# Substitutions in a nanobody against an Mrr domain protein

The starting design is a 116-residue nanobody with no reliably predicted way of sitting on its target, a type IV restriction endonuclease Mrr domain-containing protein from a Planctomycetota bacterium. All structures and binding outcomes here are computed, not measured.

Target sequence: MRGNPFHNKLVEDAKCIFSRFGWKTYTERWFCTNGITTYFDLFARDGPLKIACEIETTSRHAVDNLRKAQAIGMPLWIIVPTRGVRQQIQRSLGCKPVFSGDKPVAVILPDELRQCIEEYINCKPII

Starting nanobody: EVQLVESGGGLVQAGGSLGLSCSASGLTVSTSYNGWYRQAPGKQREFVARITTKGKTNYADTVKGRFTISRDNAKNTVYLQMNSLKPEDTAVYYCSSFRRGKDPYWGQGTLVTVSS

Computed backbone of the complex, before any changes:
């Protein structure tokens, strides 16, 4: 079976968007904190700002990715291709918001990524 | 047409100070997110400082305490005051600006050389 080119395209699209904002991006980044080693599809940083990203084409790994993000204490964005996959992941996470660092875990669509970056840079609520 | 024009670069001795300006046209800096980045020869561009629409600032660890970003809304201009300069600060300095829902704009850069 060939790889998942759809997953790879989403990773590359996200990298491109972060790079337009001047962020450094890293793929397949391993982190070791307090003896726990974690792995993410995409890591992005810009000075003190850090984001871990997972690209999920299904809902299967959302809880495991969340566990990883909680171990390293940084924001986690789960980028999904469709509203349907978003709904499935949100149901898997349950009713309570789950935090990664000081932010709730976000499940976002590709066309929302720019807005999410802008809001994170500004550190302000939408109001 | 949006333009960002950096100025104020030049040669300065280590320990000295230099002020950079970024003059904007075609966008309003008070409703934009503004940043300074720098690129030394043979290196990737790196973040230096950022000021948000609400005036919150962030700095790279390597410049914290020495550099100050500020904004003059009446002049539509963003500034970077650089104090206690080191040879490692030698780079081309770029300003950036973006508004919600748009890709960032970048200036052409201004060279800062810090001699020992």
């Amino acid at each position: 079976m060939r790889g998942n080119p759809f997953h790879n395209k989403l990773v590359e699209d996200a990298k491109c968007i972060f790079s337009r904002f001047g962020w450094k991006t890293y793929t397949e980044r391993w982190f070791c904190t307090n003896g726990i080693t974690t792995y993410f599809d995409l890591f992005a940083r810009d000075g003190p700002l850090k984001i871990a990203c997972e690209i999920e084409t299904t809902s299967r790994h959302a809880v495991d990715n969340l566990r990883k993000a909680q171990a390293i204490g940084m924001p986690l964005w789960i980028i999904v291709p469709t509203r349907g996959v978003r709904q499935q992941i949100q149901r898997s996470l349950g009713c309570k918001p789950v935090f990664s660092g000081d932010k709730p875990v976000a499940v976002i669509l590709p066309d929302e990524l720019r807005q999410c970056i802008e809001e994170y840079i500004n550190c302000k609520p939408i109001i | 047409e949006v333009q960002l024009v950096e100025s104020g670069g030049g040669l300065v001795q280590a320990g000295g100070s230099l002020g950079l300006s970024c003059s904007a046209s075609g966008l309003t800096v008070s409703t934009s997110y503004n940043g300074w980045y720098r690129q030394a020869p043979g290196k990737q561009r790196e973040f230096v400082a950022r000021i948000t629409t609400k005036g919150k600032t962030n700095y790279a660890d390597t410049v914290k305490g020495r550099f100050t970003i500020s904004r003059d809304n009446a002049k539509n201009t963003v500034y970077l005051q650089m104090n206690s300069l080191k040879p490692e600060d030698t780079a081309v300095y770029y300003c950036s600006s973006f508004r919600r829902g748009k890709d960032p704009y970048w200036g052409q850069g201004t060279l800062v050389t810090v001699s020992s």

Residues are numbered sequentially along each chain, not by an antibody scheme. Every substitution is in the nanobody, whose binding loops are CDR1, CDR2 and CDR3. Each mutant is made from and compared with the template, the best design so far.

1. Where does the Y33R, R50K, T52L mutant land relative to the template? Below it in predicted binding. CDR1 trades an aromatic ring for a positive charge, while CDR2 loses a guanidinium group and a hydroxyl. Neither design docks convincingly, so contacts cannot explain the drop.

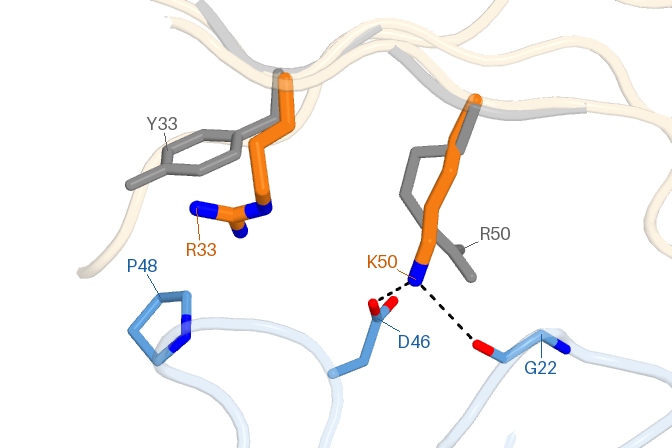
Y33R and R50K near target Gly22, Asp46 and Pro48, with the old binder laid onto the new pose, old side chains gray, new ones orange and target residues blue. Only one of the repeated predictions is pictured each time, with dashes for its possible hydrogen bonds; a bond that most other predictions lack is treated as absent in the text.

2. Is R100K a substitution one would regret ordering? Not really; predicted binding is about unchanged. The CDR3 side chain stays positive, the nanobody still finds no definite seat, and the starting design remains the template.

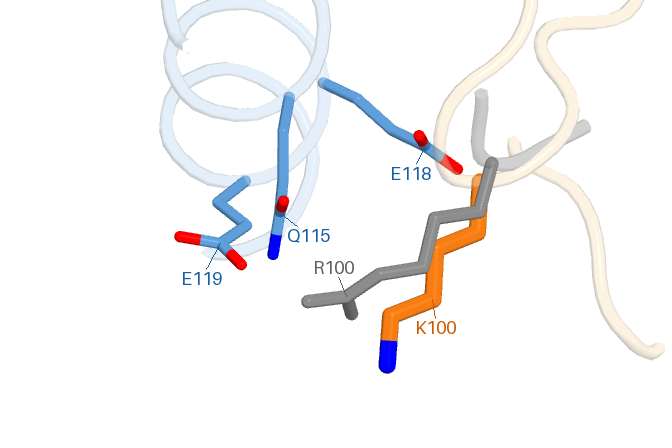
R100K with target Gln115, Glu118 and Glu119.

3. Does R50K alone leave binding intact? No, it is predicted to impair it. The charge is conserved, which suggests that arginine's reach or hydrogen bonding matters here, though there is no dependable structure to confirm this.

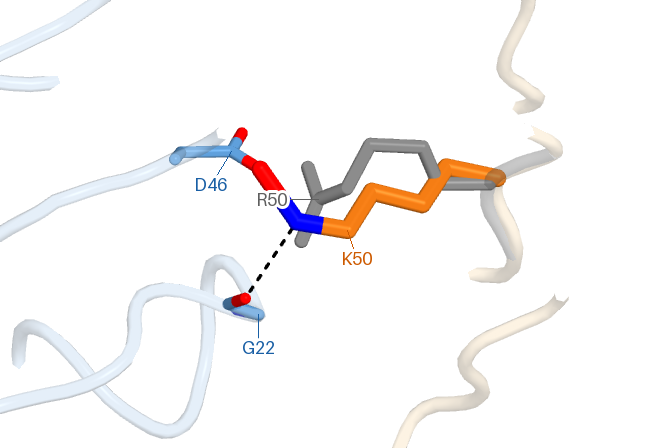
R50K near target Gly22 and Asp46, with the old binder laid onto the new pose.

4. Is it fair to claim that the K56R, N58D mutant outdoes the template? Yes, it is predicted to bind better. A defined pose appears, in which CDR2's Arg56 hydrogen-bonds to the backbone of Asn122 in a target helix, and its Asp58 rests against Pro48 in a target loop. Arginine is a good donor for backbone carbonyls, but either substitution could be responsible. Both enter the template.

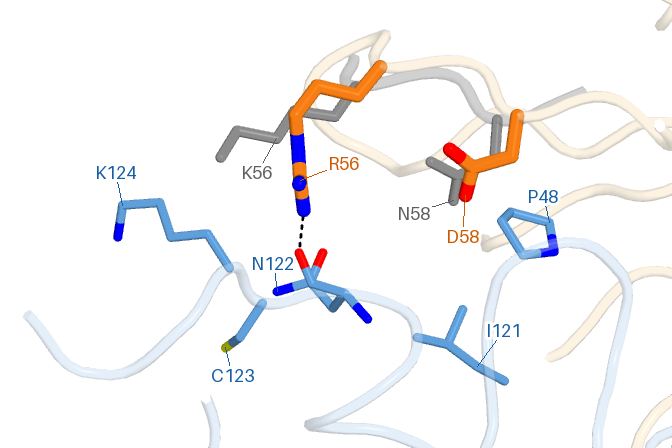
K56R and N58D with target Pro48 and Ile121 through Lys124.

5. What verdict do K54S, R100K and K102T earn together? Favourable; predicted binding goes up. In CDR3, Arg100 only brushes target Gln115, Glu118 and Glu119, whereas Lys100 settles against Glu118. Position 102 trades faint contact with target Arg114 and Glu118 for faint contact with Phe21, and CDR2 position 54 has no lasting partner either way. Since R100K alone was neutral earlier, removing the two lysines may contribute, but no substitution is isolated here. All three are carried forward.

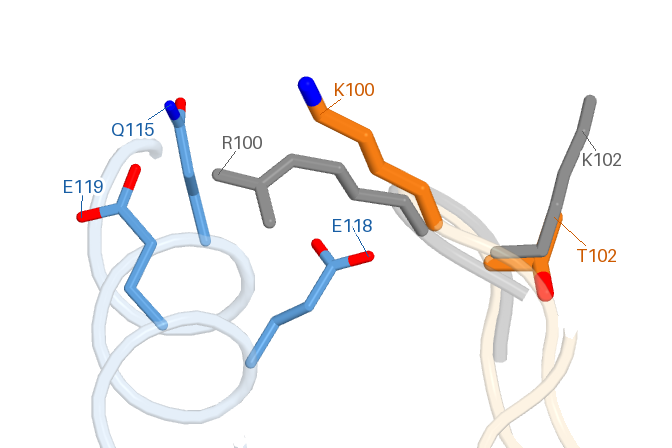
R100K and K102T with target Gln115, Glu118 and Glu119.

6. Do R50V, G101S and P104R weaken or strengthen binding? They weaken it greatly in the prediction. The template's Arg50 forms a salt bridge with target Asp46, hydrogen-bonds to its backbone and leans on Leu49. In CDR3, the Gly101 backbone bonds to target Glu118, and Pro104 lies against target Arg20 and Phe21. The mutant has no reliable pose, perhaps because valine cannot form the salt bridge, or because the new arginine repels target Arg20.

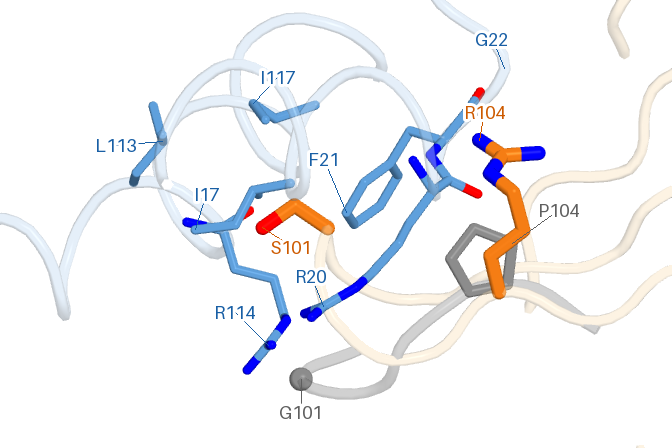
P104R and G101S laid onto the earlier pose, near target Arg20, Phe21 and Arg114.

7. Where does the R56K, K100S, D103V mutant fall relative to the template? Far below it in predicted binding. In the template, Arg56 bonds to the backbone of target Ile121 and Cys123, Lys100 rests on target Glu118, and CDR3's Asp103 forms salt bridges with target Arg20 and Arg114. The mutant cannot be placed with confidence. Fewer hydrogen-bond donors at 56 and the lost charges at 100 and 103 are all plausible causes.

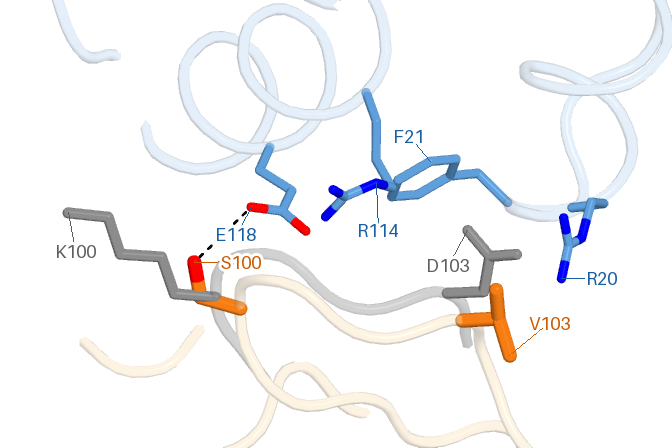
D103V and K100S with target Arg20, Phe21, Arg114 and Glu118.

8. Would one regret ordering the R56Q, T102W, P104E mutant? Probably; computed binding gets much worse, and no clear pose survives. Glutamine may fall short of the target backbone that Arg56 reaches, tryptophan adds bulk where Thr102 just grazes target Phe21, and glutamate removes the proline ring lying on target Arg20 and Phe21. Their effects cannot be separated.

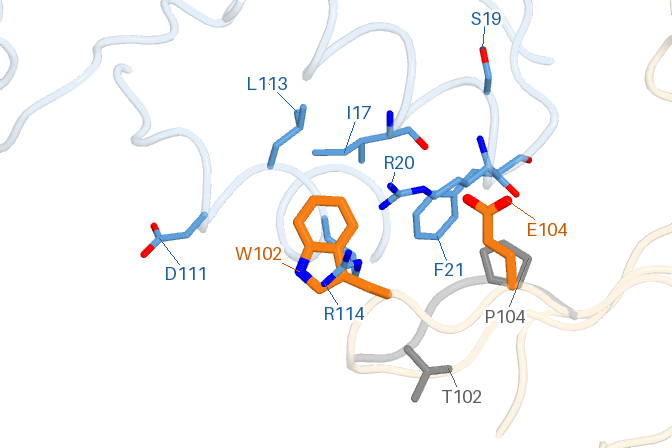
T102W and P104E laid onto the earlier pose, near target Arg20, Phe21 and Arg114.

9. Do R50Y, F98L and D103Y leave binding intact? No, they are predicted to impair it severely. The template's Phe98, in CDR3, nestles against target Phe21, Glu118 and Ile121, and leucine offers less surface for that job. The tyrosines also remove the charges behind the salt bridges of nanobody Arg50 and Asp103. Any of these losses might explain why docking becomes uncertain.

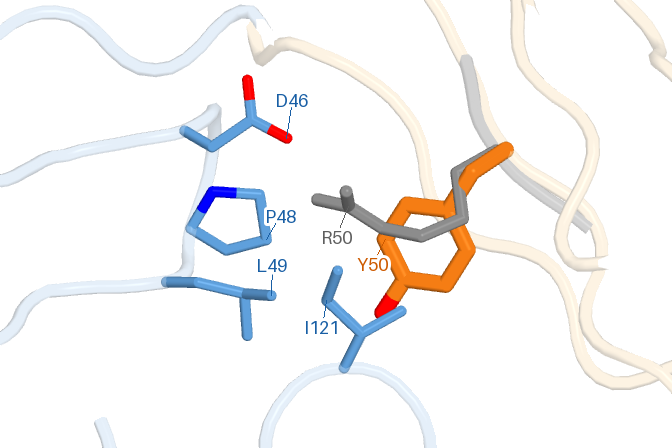
R50Y laid onto the earlier pose, near target Asp46, Pro48, Leu49 and Ile121.

10. Should one agree that the G101L mutant is a better binder than the template? No, it is predicted to bind far worse. Gly101 brings the CDR3 backbone within hydrogen-bonding distance of target Glu118, while the leucine mutant has no settled pose. This lone substitution suggests that the position lacks room for a large side chain or needs glycine's backbone freedom.

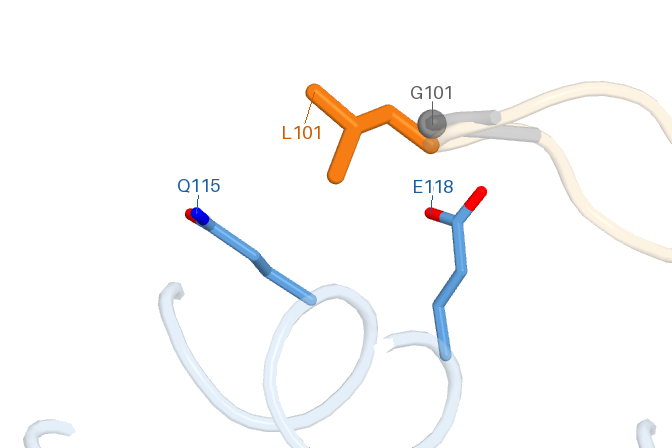
G101L with target Gln115 and Glu118.

11. What verdict does R99E deserve? Strongly favourable; predicted binding rises greatly, and the mutant becomes the template. CDR3's Arg99 only skims target Glu118, and Glu99 has no steady partner, so direct contacts do not explain the gain. Nearby, the nanobody's Thr102 gains a backbone hydrogen bond to target Arg114, its Asp103 loses the salt bridge to that arginine, and its Lys100 eases off target Glu118. The charge reversal may let the loop settle differently.

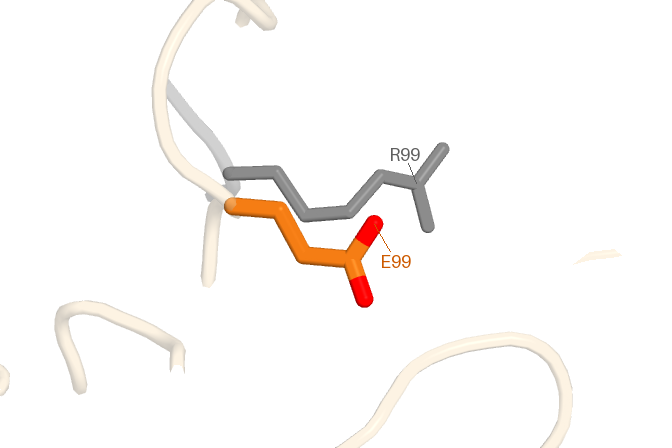
R99E, with no target residue close enough to be drawn.

12. Do Y59M, F98W and G101A weaken or strengthen binding? They weaken modelled binding sharply. CDR2 position 59 loses its light touch on target Pro48. Trp98 keeps phenylalanine's contacts with target Phe21 and Ile121 but loses Glu118, while Ala101 retains the backbone bond to that glutamate. Target Arg114 switches from nanobody Thr102 back to Asp103. Extra bulk may disturb the CDR3 arrangement, though no single substitution can be blamed.

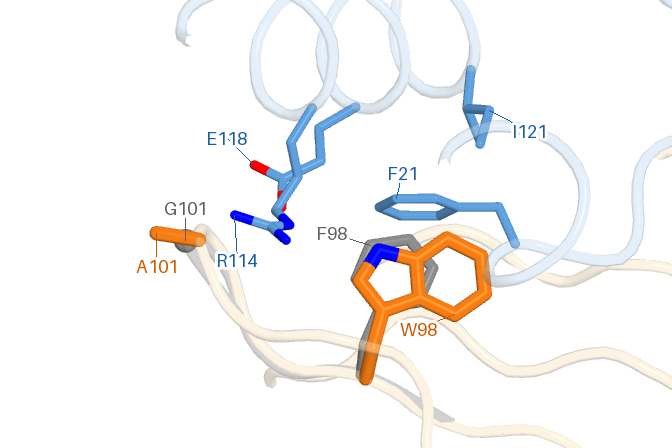
F98W and G101A with target Phe21, Arg114, Glu118 and Ile121.

13. Where does R50K land when made in the current template? Far below it, by prediction. Arg50 holds target Asp46 through both side chain and backbone and lies against Leu49. Lys50 instead rests on target Ile121 and bonds to its backbone. Positive charge alone seems insufficient, probably because arginine's broad guanidinium can engage both parts of Asp46 at once.

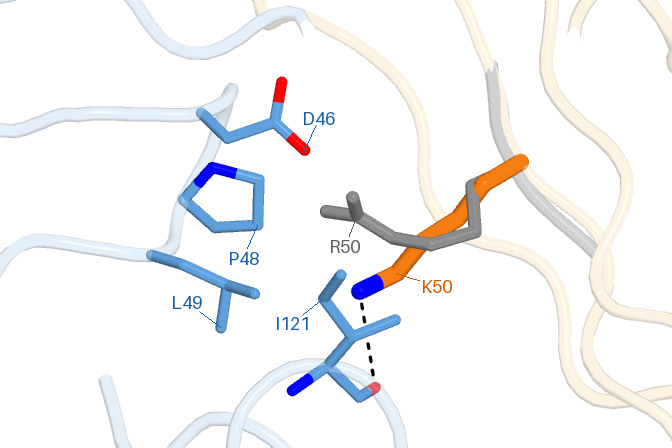
R50K with target Asp46, Pro48, Leu49 and Ile121.

14. Would ordering the R56M, D58L, K100Y mutant be cause for regret? Probably; expected binding falls steeply. In the template, Arg56 bonds to the backbone of target Ile121, Asp58 sits against target Pro48, and Lys100 scarcely reaches target Glu118. The mutant has no trustworthy pose. Methionine's inability to donate that hydrogen bond may matter, but three charges vanish together.

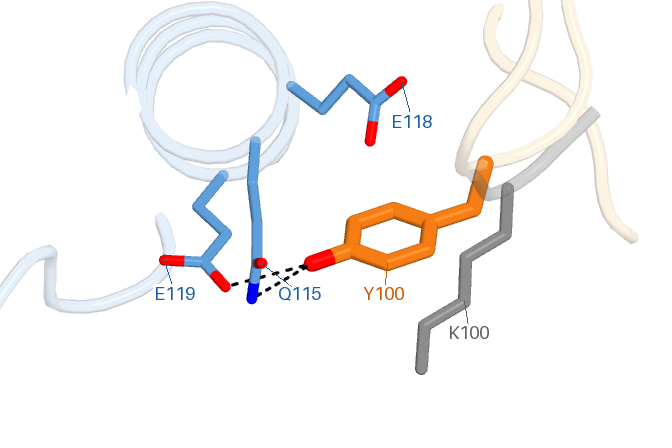
K100Y with target Gln115, Glu118 and Glu119.

15. Do T102W and D103W leave binding intact? No, predicted binding suffers badly. The template's Thr102 bonds through its backbone to target Arg114, and its Asp103 pairs with target Arg20. Adjacent tryptophans remove the negative charge and may crowd the loop, which could explain why the mutant no longer docks clearly.

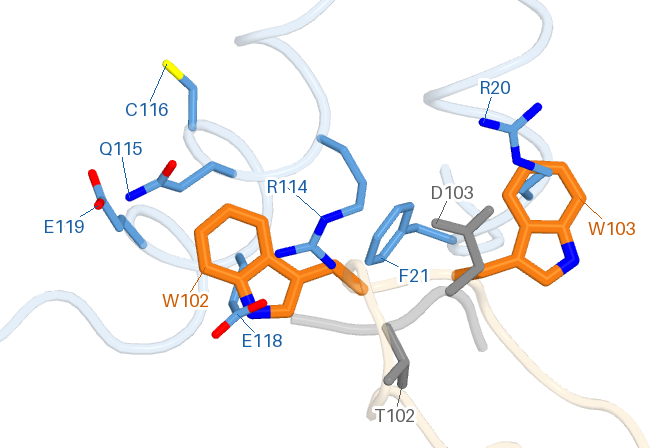
T102W and D103W laid onto the earlier pose, near target Arg20, Phe21, Arg114 and Glu118.

The best design overall is mutant 11, which carries K54S, K56R, N58D, R99E, R100K and K102T. It is predicted to bind far better than the starting design, with moderate confidence in the modelled interface.

Final nanobody: EVQLVESGGGLVQAGGSLGLSCSASGLTVSTSYNGWYRQAPGKQREFVARITTSGRTDYADTVKGRFTISRDNAKNTVYLQMNSLKPEDTAVYYCSSFEKGTDPYWGQGTLVTVSS

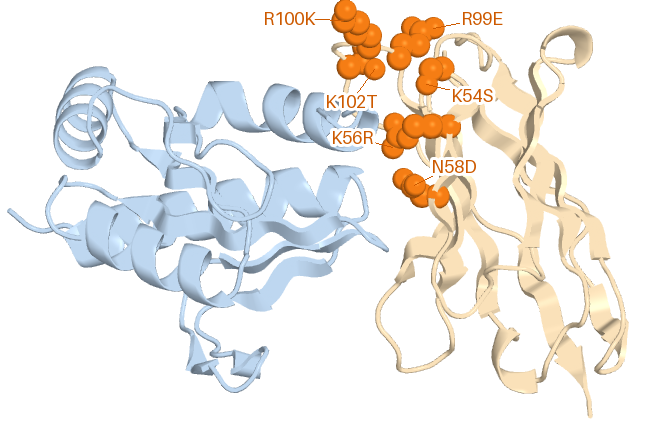
The final complex, with the target pale blue, the nanobody pale orange and side chains that differ from the start as orange spheres.

Against this target, the predictions favor a CDR2 with arginine at 50 to hold target Asp46. They also favor arginine at 56 to reach the backbone of target Ile121 and aspartate at 58 against target Pro48, although these two are supported only in combination. In CDR3, the favored arrangement has phenylalanine at 98 and proline at 104 around target Phe21, glycine at 101 and threonine at 102 offering backbone bonds to target Glu118 and Arg114, and aspartate at 103 facing target Arg20. Glutamate is preferred to arginine at 99 despite making no steady contact.

Unchanged residues complete the modelled interface. CDR1's Tyr33 lies on target Glu118, Ile121 and Asn122. From the framework, Tyr37, Arg45 and Trp106 bond to the target backbone across Ser19 to Phe21, and Phe47 covers target Asp46 to Pro48. None of these is tested alone.

The clearest things to avoid are lysine at 50 and leucine at 101. On the weaker evidence of combined substitutions, the predictions also disfavor tryptophan at 98 or 102, replacing Arg56 or Pro104, and removing the negative charge at 103.